Student: A glutamate juts from a helix of the target, a tetratricopeptide repeat protein from Hymenobacter siberiensis, and faces the CDR2 loop of a nanobody binder. Here are both chains.

Target sequence: MYLAQKAWQLARQLNFDKGRGRAQGVIGMVLRERGELPKAYANQQIALQLSCQSHNPEGEASTLNGLGNISLDLRQYPEAIEHYRASEVLYRRL

Starting nanobody: QVQLQESGGGLVQAGGSLRLSCAASGTIFIILTMGWYRQAPGKEREFVATITLSGRTKYADSVKGRFTISRDNAKNTVYLQMNSLKPEDTAVYYCAVSRRVSLRSEGAVNYWGQGTQVTVSS

Modelled complex:
Amino acid sequence: MYLAQKAWQLARQLNFDKGRGRAQGVIGMVLRERGELPKAYANQQIALQLSCQSHNPEGEASTLNGLGNISLDLRQYPEAIEHYRASEVLYRRL
Amino acid sequence: QVQLQESGGGLVQAGGSLRLSCAASGTIFIILTMGWYRQAPGKEREFVATITLSGRTKYADSVKGRFTISRDNAKNTVYLQMNSLKPEDTAVYYCAVSRRVSLRSEGAVNYWGQGTQVTVSS
């Protein structure tokens, strides 16, 4: 009984972090569309952290691509390239 | 869960060379930036060198021209080739990795190695 309750608690925490990551990613996309680029970047960084914590490589790759897009909007071309290459490496592993 | 294993430290005479290695294991996320910090006795830990996933490098002024950083992305391993070593290079060298592009501040570091001692005698 106790071990089963622990397993369910851990599963809920991992799913909660994954859901929070998706939500932060959507918020970042909306902020980007509104032209609030520094806030969009900050939201995508949070989404990236949550994707890593929840062991979500698809979320990680999508978020890295989003960071690349925002970096392009900010005219930070070397940074955009780093994010895009990281996303590409992950997608190739998937 | 990420484990960083440094190696290659030791004692060397001034003018000599050492090569440090740091292998990252236990991670499924992409490590965007890997690098090295060092801490001499009685001093604050200071930035030495960093390298990004695409191979862009940055160096502290005190080591430019003498140290070369490189990485093997397939092995999640970063190397520091240290040439023309001076007694002032004596320090504990720490491997550092980050999910961020910049590693110039300690706040950007996600994981630290345990450190490897480099001692340069005159």

How do they meet?

Tutor: That glutamate is the target's Glu82, which hydrogen-bonds to the binder's Thr52 and Ser54. CDR1 and CDR3 also touch the helical surface. Numbering runs sequentially along each chain rather than by an antibody scheme. Every structure and binding effect here is computed, not observed.

Student: Each candidate alters the best binder so far, the parent. What happens with asparagine in place of Leu32, in CDR1?

Tutor: Predicted binding is greatly reduced. Leucine rests against the target's Ala86, whereas the candidate has no reliable placement. A polar amide probably suits that nonpolar spot poorly.

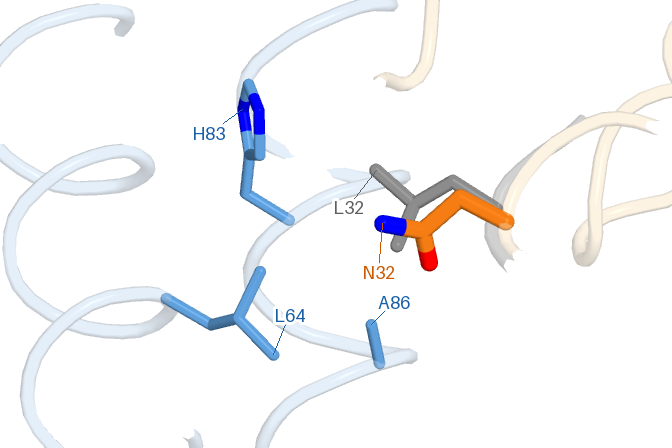
Asparagine in place of Leu32, overlaid on the parent's pose near Leu64, His83 and Ala86, with the old side chain gray, the new orange and target residues blue. Throughout, dashed lines are the polar contacts of just the one model drawn; a bond that most other predictions lack is treated as absent in the text.

Student: What about glycine in place of Ser98 and glutamine in place of Arg99, in CDR3?

Tutor: Predicted binding is essentially unchanged. Neither residue at 98 keeps in touch with the target, and glutamine meets the target's Cys52 as arginine does, so that contact seems not to need a charge. The parent stays.

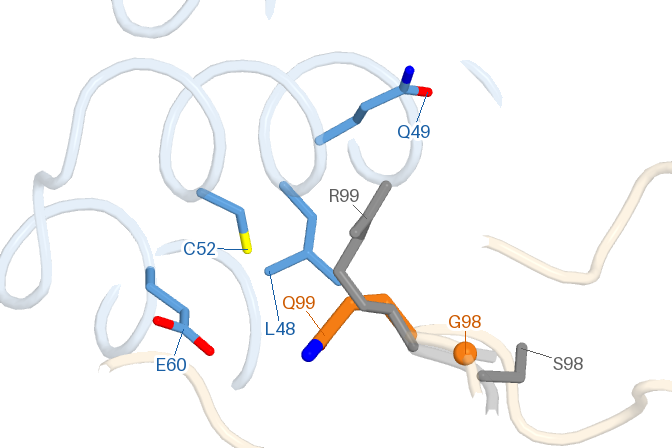
Glycine in place of Ser98 and glutamine in place of Arg99, with target Leu48, Gln49, Cys52 and Glu60.

Student: And aspartate in place of Ser54?

Tutor: That is predicted to destabilize the complex severely. Serine hydrogen-bonds to the target's Glu82 through both backbone and side chain. Aspartate likely sets one negative charge against another, and no convincing pose emerges.

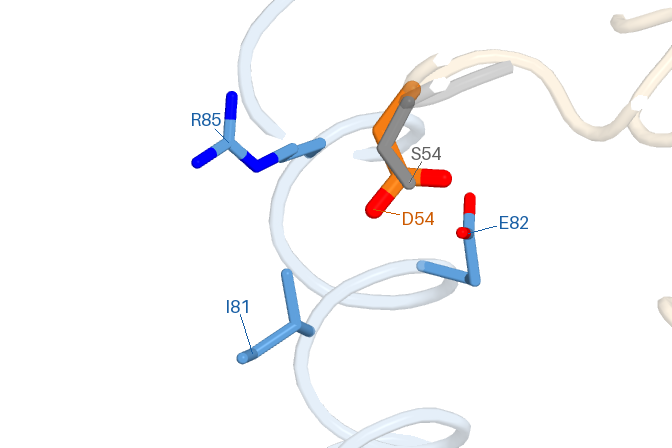
Aspartate in place of Ser54, overlaid on the parent's pose by target Ile81, Glu82 and Arg85.

Student: Suppose we take valine in place of Leu32 with asparagine in place of Ser54.

Tutor: The pair is computed to be highly unfavorable, and the binder's position becomes uncertain. Valine may fall short of the target's Ala86, or asparagine may spoil the bonds to its Glu82. Their effects cannot be separated.

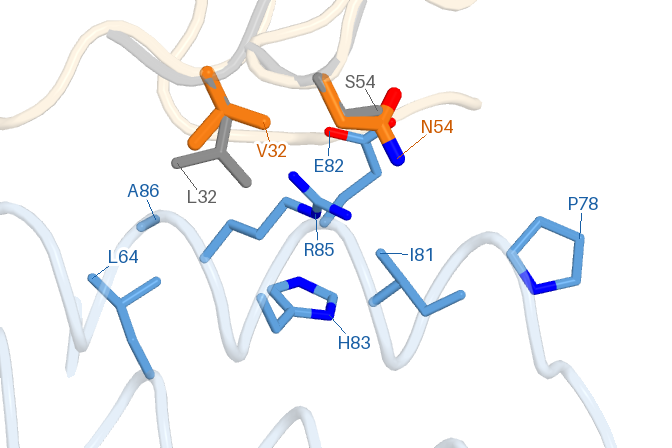
Valine in place of Leu32 and asparagine in place of Ser54, overlaid on the parent's pose near target Leu64, Glu82 and Ala86.

Student: What does alanine in place of Glu106 do?

Tutor: It leaves predicted binding about level. This CDR3 position makes no lasting target contact with either side chain, which may be why the charge is dispensable. The replacement is not kept.

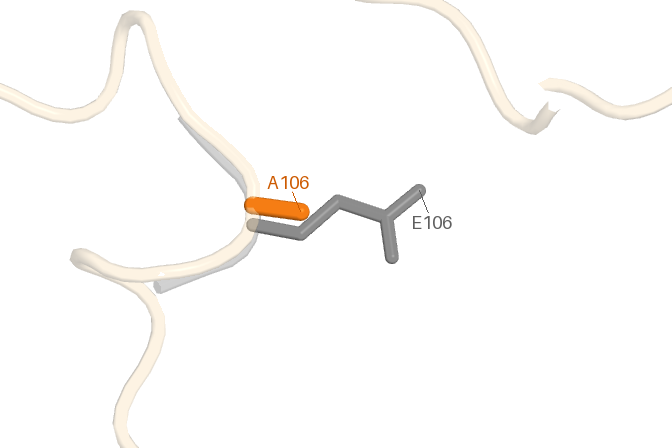
Alanine in place of Glu106, with no target residue near enough to draw.

Student: How does asparagine in place of Val101 fare?

Tutor: It is predicted to diminish binding. This CDR3 valine nestles against the target's Glu79, Glu82 and His83, while the candidate finds no dependable pose. Those neighbors are polar, but their carbon portions may prefer a nonpolar partner.

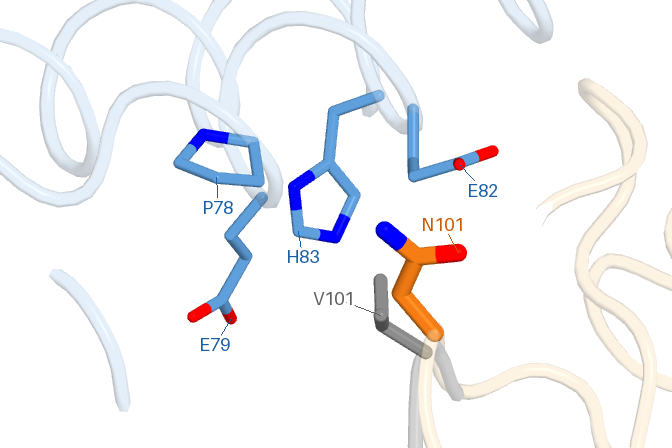
Asparagine in place of Val101, overlaid on the parent's pose by target Glu79, Glu82 and His83.

Student: And alanine in place of Ile30, together with alanine in place of Glu106?

Tutor: Predicted binding is reduced, and the pose is in doubt. Ile30, in CDR1, covers the target's Ala86, Val89 and Leu90, and its backbone bonds to the target's Glu60. Since Ala106 alone makes little difference, lost hydrophobic packing at 30 is the likelier cause.

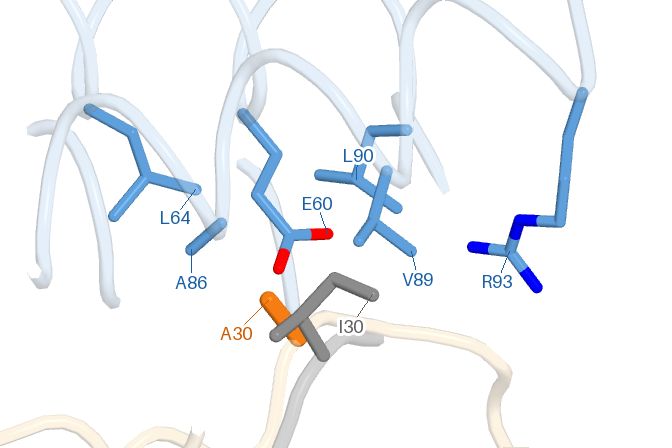
Alanine in place of Ile30, with target Glu60, Ala86, Val89 and Leu90.

Student: What about phenylalanine in place of Leu32?

Tutor: It is computed to be strongly unfavorable. Leucine's fit against the target's Ala86 gives way to an unresolved pose. With both asparagine and a hydrophobic ring faring poorly, this spot seems to select for shape as well as greasiness.

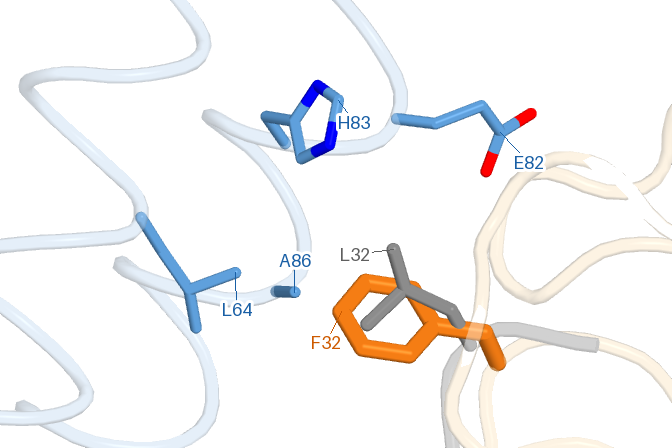
Phenylalanine in place of Leu32, with target Leu64, His83 and Ala86.

Student: And histidine in place of Thr52?

Tutor: Predicted binding falls steeply. The binder's threonine both touches and hydrogen-bonds to the target's Glu82. Histidine can donate a hydrogen bond too, but its ring may be too bulky here, and the candidate cannot be placed with confidence.

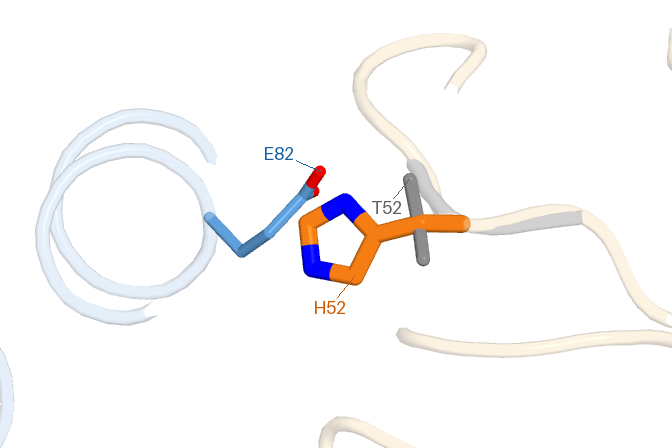
Histidine in place of Thr52, overlaid on the parent's pose beside target Glu82.

Student: Does valine in place of Ile30 make a difference?

Tutor: Predicted binding hardly moves. Valine preserves the backbone bond to the target's Glu60 and the packing on its Ala86, Val89 and Leu90. A smaller branched side chain apparently suffices, though the parent keeps isoleucine.

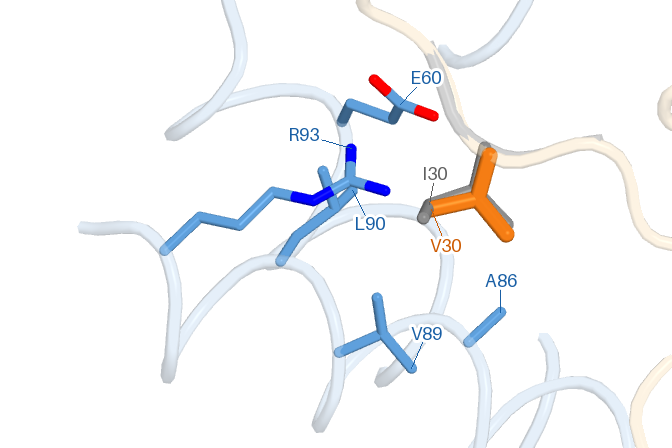
Valine in place of Ile30, with target Glu60, Ala86, Val89 and Leu90.

Student: What of asparagine in place of Arg56, in CDR2?

Tutor: It is computed to be roughly neutral. Arginine leans on the target's Pro78, whereas asparagine only grazes its Glu82. The proline contact seems to contribute little, and the parent stands.

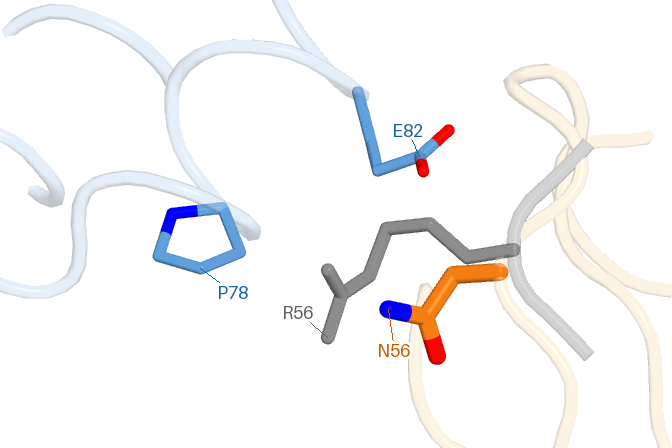
Asparagine in place of Arg56, with target Pro78 and Glu82.

Student: And serine in place of Arg99?

Tutor: This is predicted to destabilize the complex. Arginine reaches the target's Cys52, but with serine no clear pose forms. As glutamine is tolerated, serine is probably too small to supply the packing.

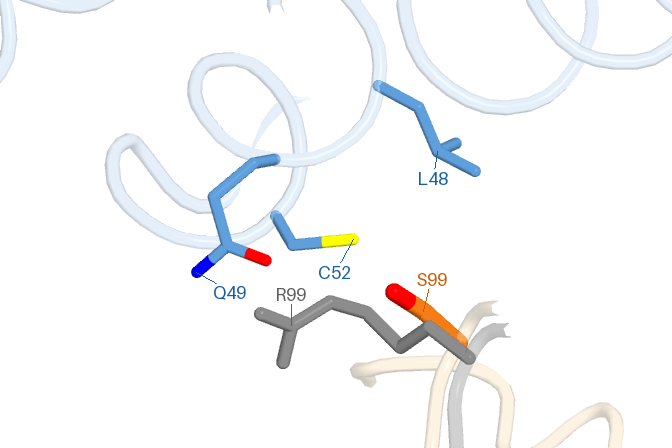
Serine in place of Arg99, with target Leu48, Gln49 and Cys52.

Student: Then tyrosine in place of Arg99?

Tutor: Predicted binding is about the same. The ring extends the contact from the target's Cys52 to its Leu48 and Gln49, yet the wider coverage brings no clear gain. Arginine stays.

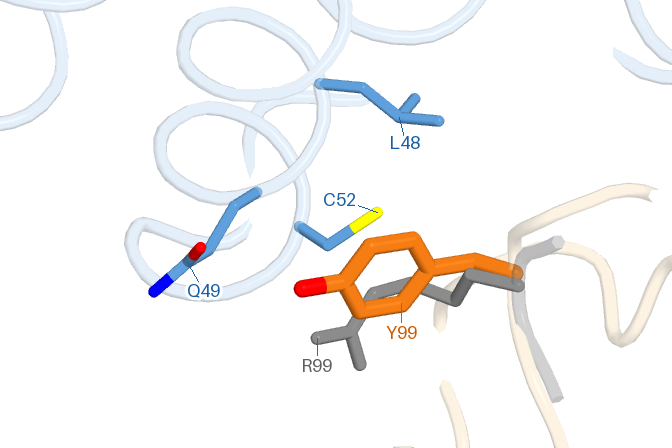
Tyrosine in place of Arg99, with target Leu48, Gln49 and Cys52.

Student: What follows from arginine in place of Ile30?

Tutor: Predicted binding is little changed, but the binder adopts a different pose. Isoleucine's contacts with the target's Glu60, Ala86, Val89 and Leu90 vanish, and arginine merely brushes its Gln45. These contacts don't explain the tie, nor show that arginine fits the original patch. It is not kept.

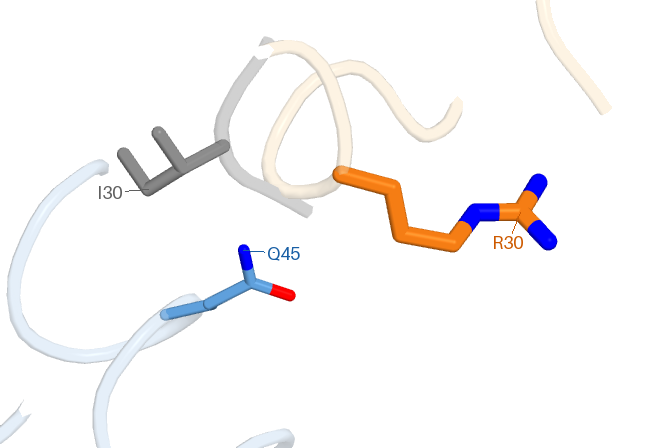
Arginine in place of Ile30 near target Gln45, with the parent overlaid on the new pose.

Student: How about threonine in place of Ser54 with alanine in place of Val109?

Tutor: The pair is predicted to boost binding and becomes the parent. Threonine retains serine's hydrogen bonds to the target's Glu82 and adds packing on that residue and Arg85 nearby. Position 109, in CDR3, has no steady target contact before or after. Threonine's extra methyl is a plausible cause, but neither replacement appears alone.

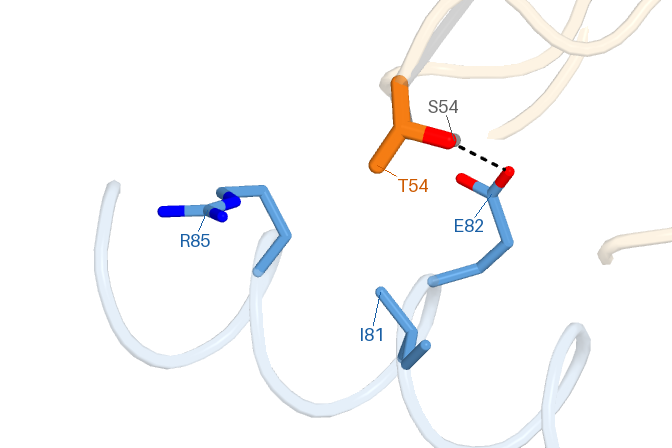
Threonine in place of Ser54, with target Ile81, Glu82 and Arg85.

Student: And tryptophan in place of Ile30 with tyrosine in place of Val101?

Tutor: Together they are predicted to diminish binding sharply, leaving no trustworthy pose. The parent fits compact side chains against the target's Ala86, Val89 and Leu90 and against its Glu79, Glu82 and His83. Either ring, or both, could crowd those surfaces.

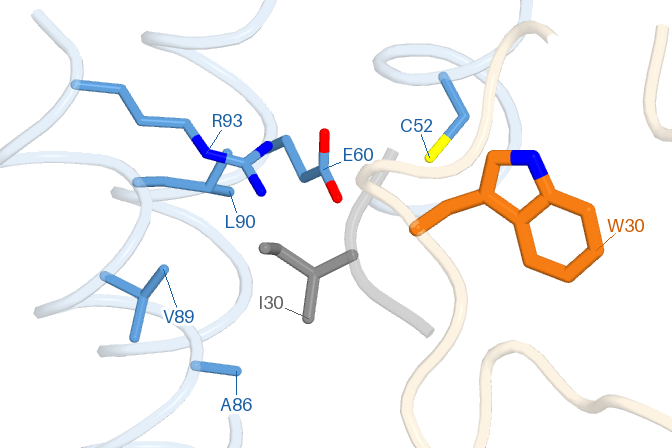
Tryptophan in place of Ile30, overlaid on the parent's pose by target Ala86, Val89 and Leu90.

Student: What about threonine in place of Ile28, in CDR1?

Tutor: Predicted binding is improved, and this candidate is the new parent. Isoleucine lies against the target's His55, while threonine trades that for a backbone hydrogen bond to its Arg93. The smaller, more polar side chain may help indirectly, by letting the loop settle differently.

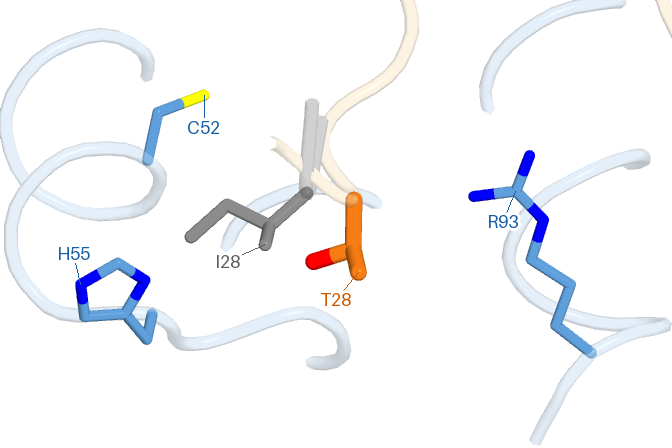
Threonine in place of Ile28, with target Cys52, His55 and Arg93.

Student: And aspartate in place of Thr54?

Tutor: The replacement is computed to be very unfavorable. Threonine bonds to the target's Glu82 and packs beside its Arg85, but aspartate yields no settled pose. As before, repulsion from the glutamate likely outweighs any attraction to the arginine.

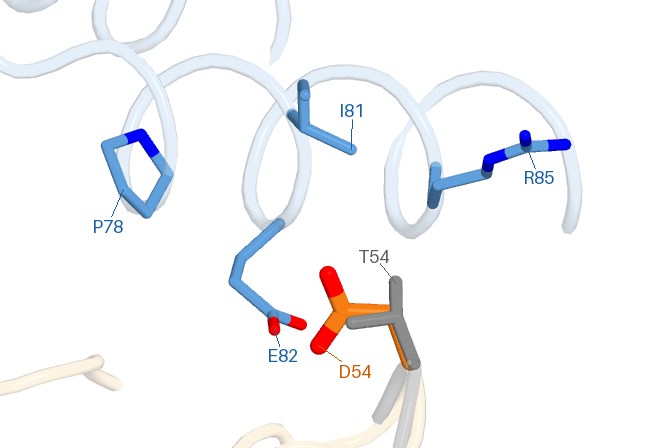
Aspartate in place of Thr54, overlaid on the parent's pose by target Glu82 and Arg85.

Student: What does isoleucine in place of Arg99 do?

Tutor: It is predicted to stabilize the complex and is carried forward. In this parent, arginine touches the target's Gln49 and Cys52. Isoleucine adds its Leu48, and the binder's Leu32 gains contact with the target's Leu64. A compact hydrophobic group may seat the binder more snugly. Tyrosine reaches the same patch without benefit in an earlier parent, so coverage alone is no explanation.

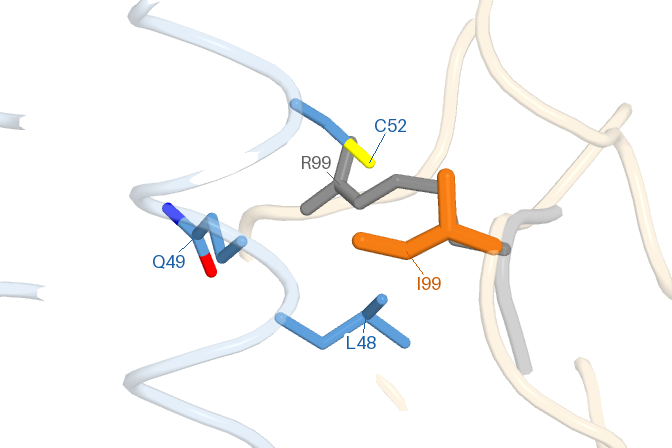
Isoleucine in place of Arg99, with target Leu48, Gln49 and Cys52.

Student: Which design comes out best overall?

Tutor: That last candidate, carrying Thr28, Thr54, Ile99 and Ala109. Its predicted binding is greatly improved over the start, and its interface is modelled with confidence.

Final nanobody: QVQLQESGGGLVQAGGSLRLSCAASGTTFIILTMGWYRQAPGKEREFVATITLTGRTKYADSVKGRFTISRDNAKNTVYLQMNSLKPEDTAVYYCAVSIRVSLRSEGAANYWGQGTQVTVSS

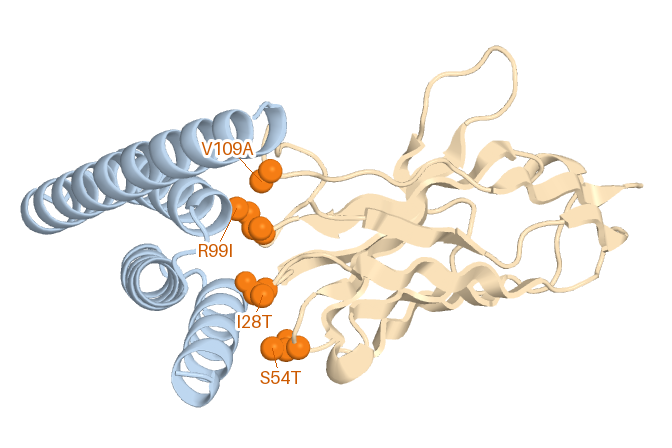
The whole final complex, with the target pale blue, the binder pale orange and side chains that differ from the start as orange spheres.

Student: So what does this target want from a binder?

Tutor: Around the target's Glu82, the predictions favor small hydroxyl side chains at binder positions 52 and 54, with threonine at both in the best design. Binder Leu53 lies between them, against the target's Arg85 and Ala86, though it is never varied.

Elsewhere they favor moderately sized hydrophobic residues: isoleucine or valine at 30 for the target's Ala86, Val89 and Leu90, leucine at 32 for its Leu64 and Ala86, isoleucine at 99 for its Leu48, Gln49 and Cys52, and valine at 101 for its Glu79, Glu82 and His83. Threonine is preferred to isoleucine at 28, near the target's Arg93, while binder positions 56, 98 and 106 look tolerant.

They disfavor aspartate at 54, histidine at 52, phenylalanine at 32, asparagine at 32 or 101, serine at 99, probably alanine at 30, and large rings at 30 and 101 together.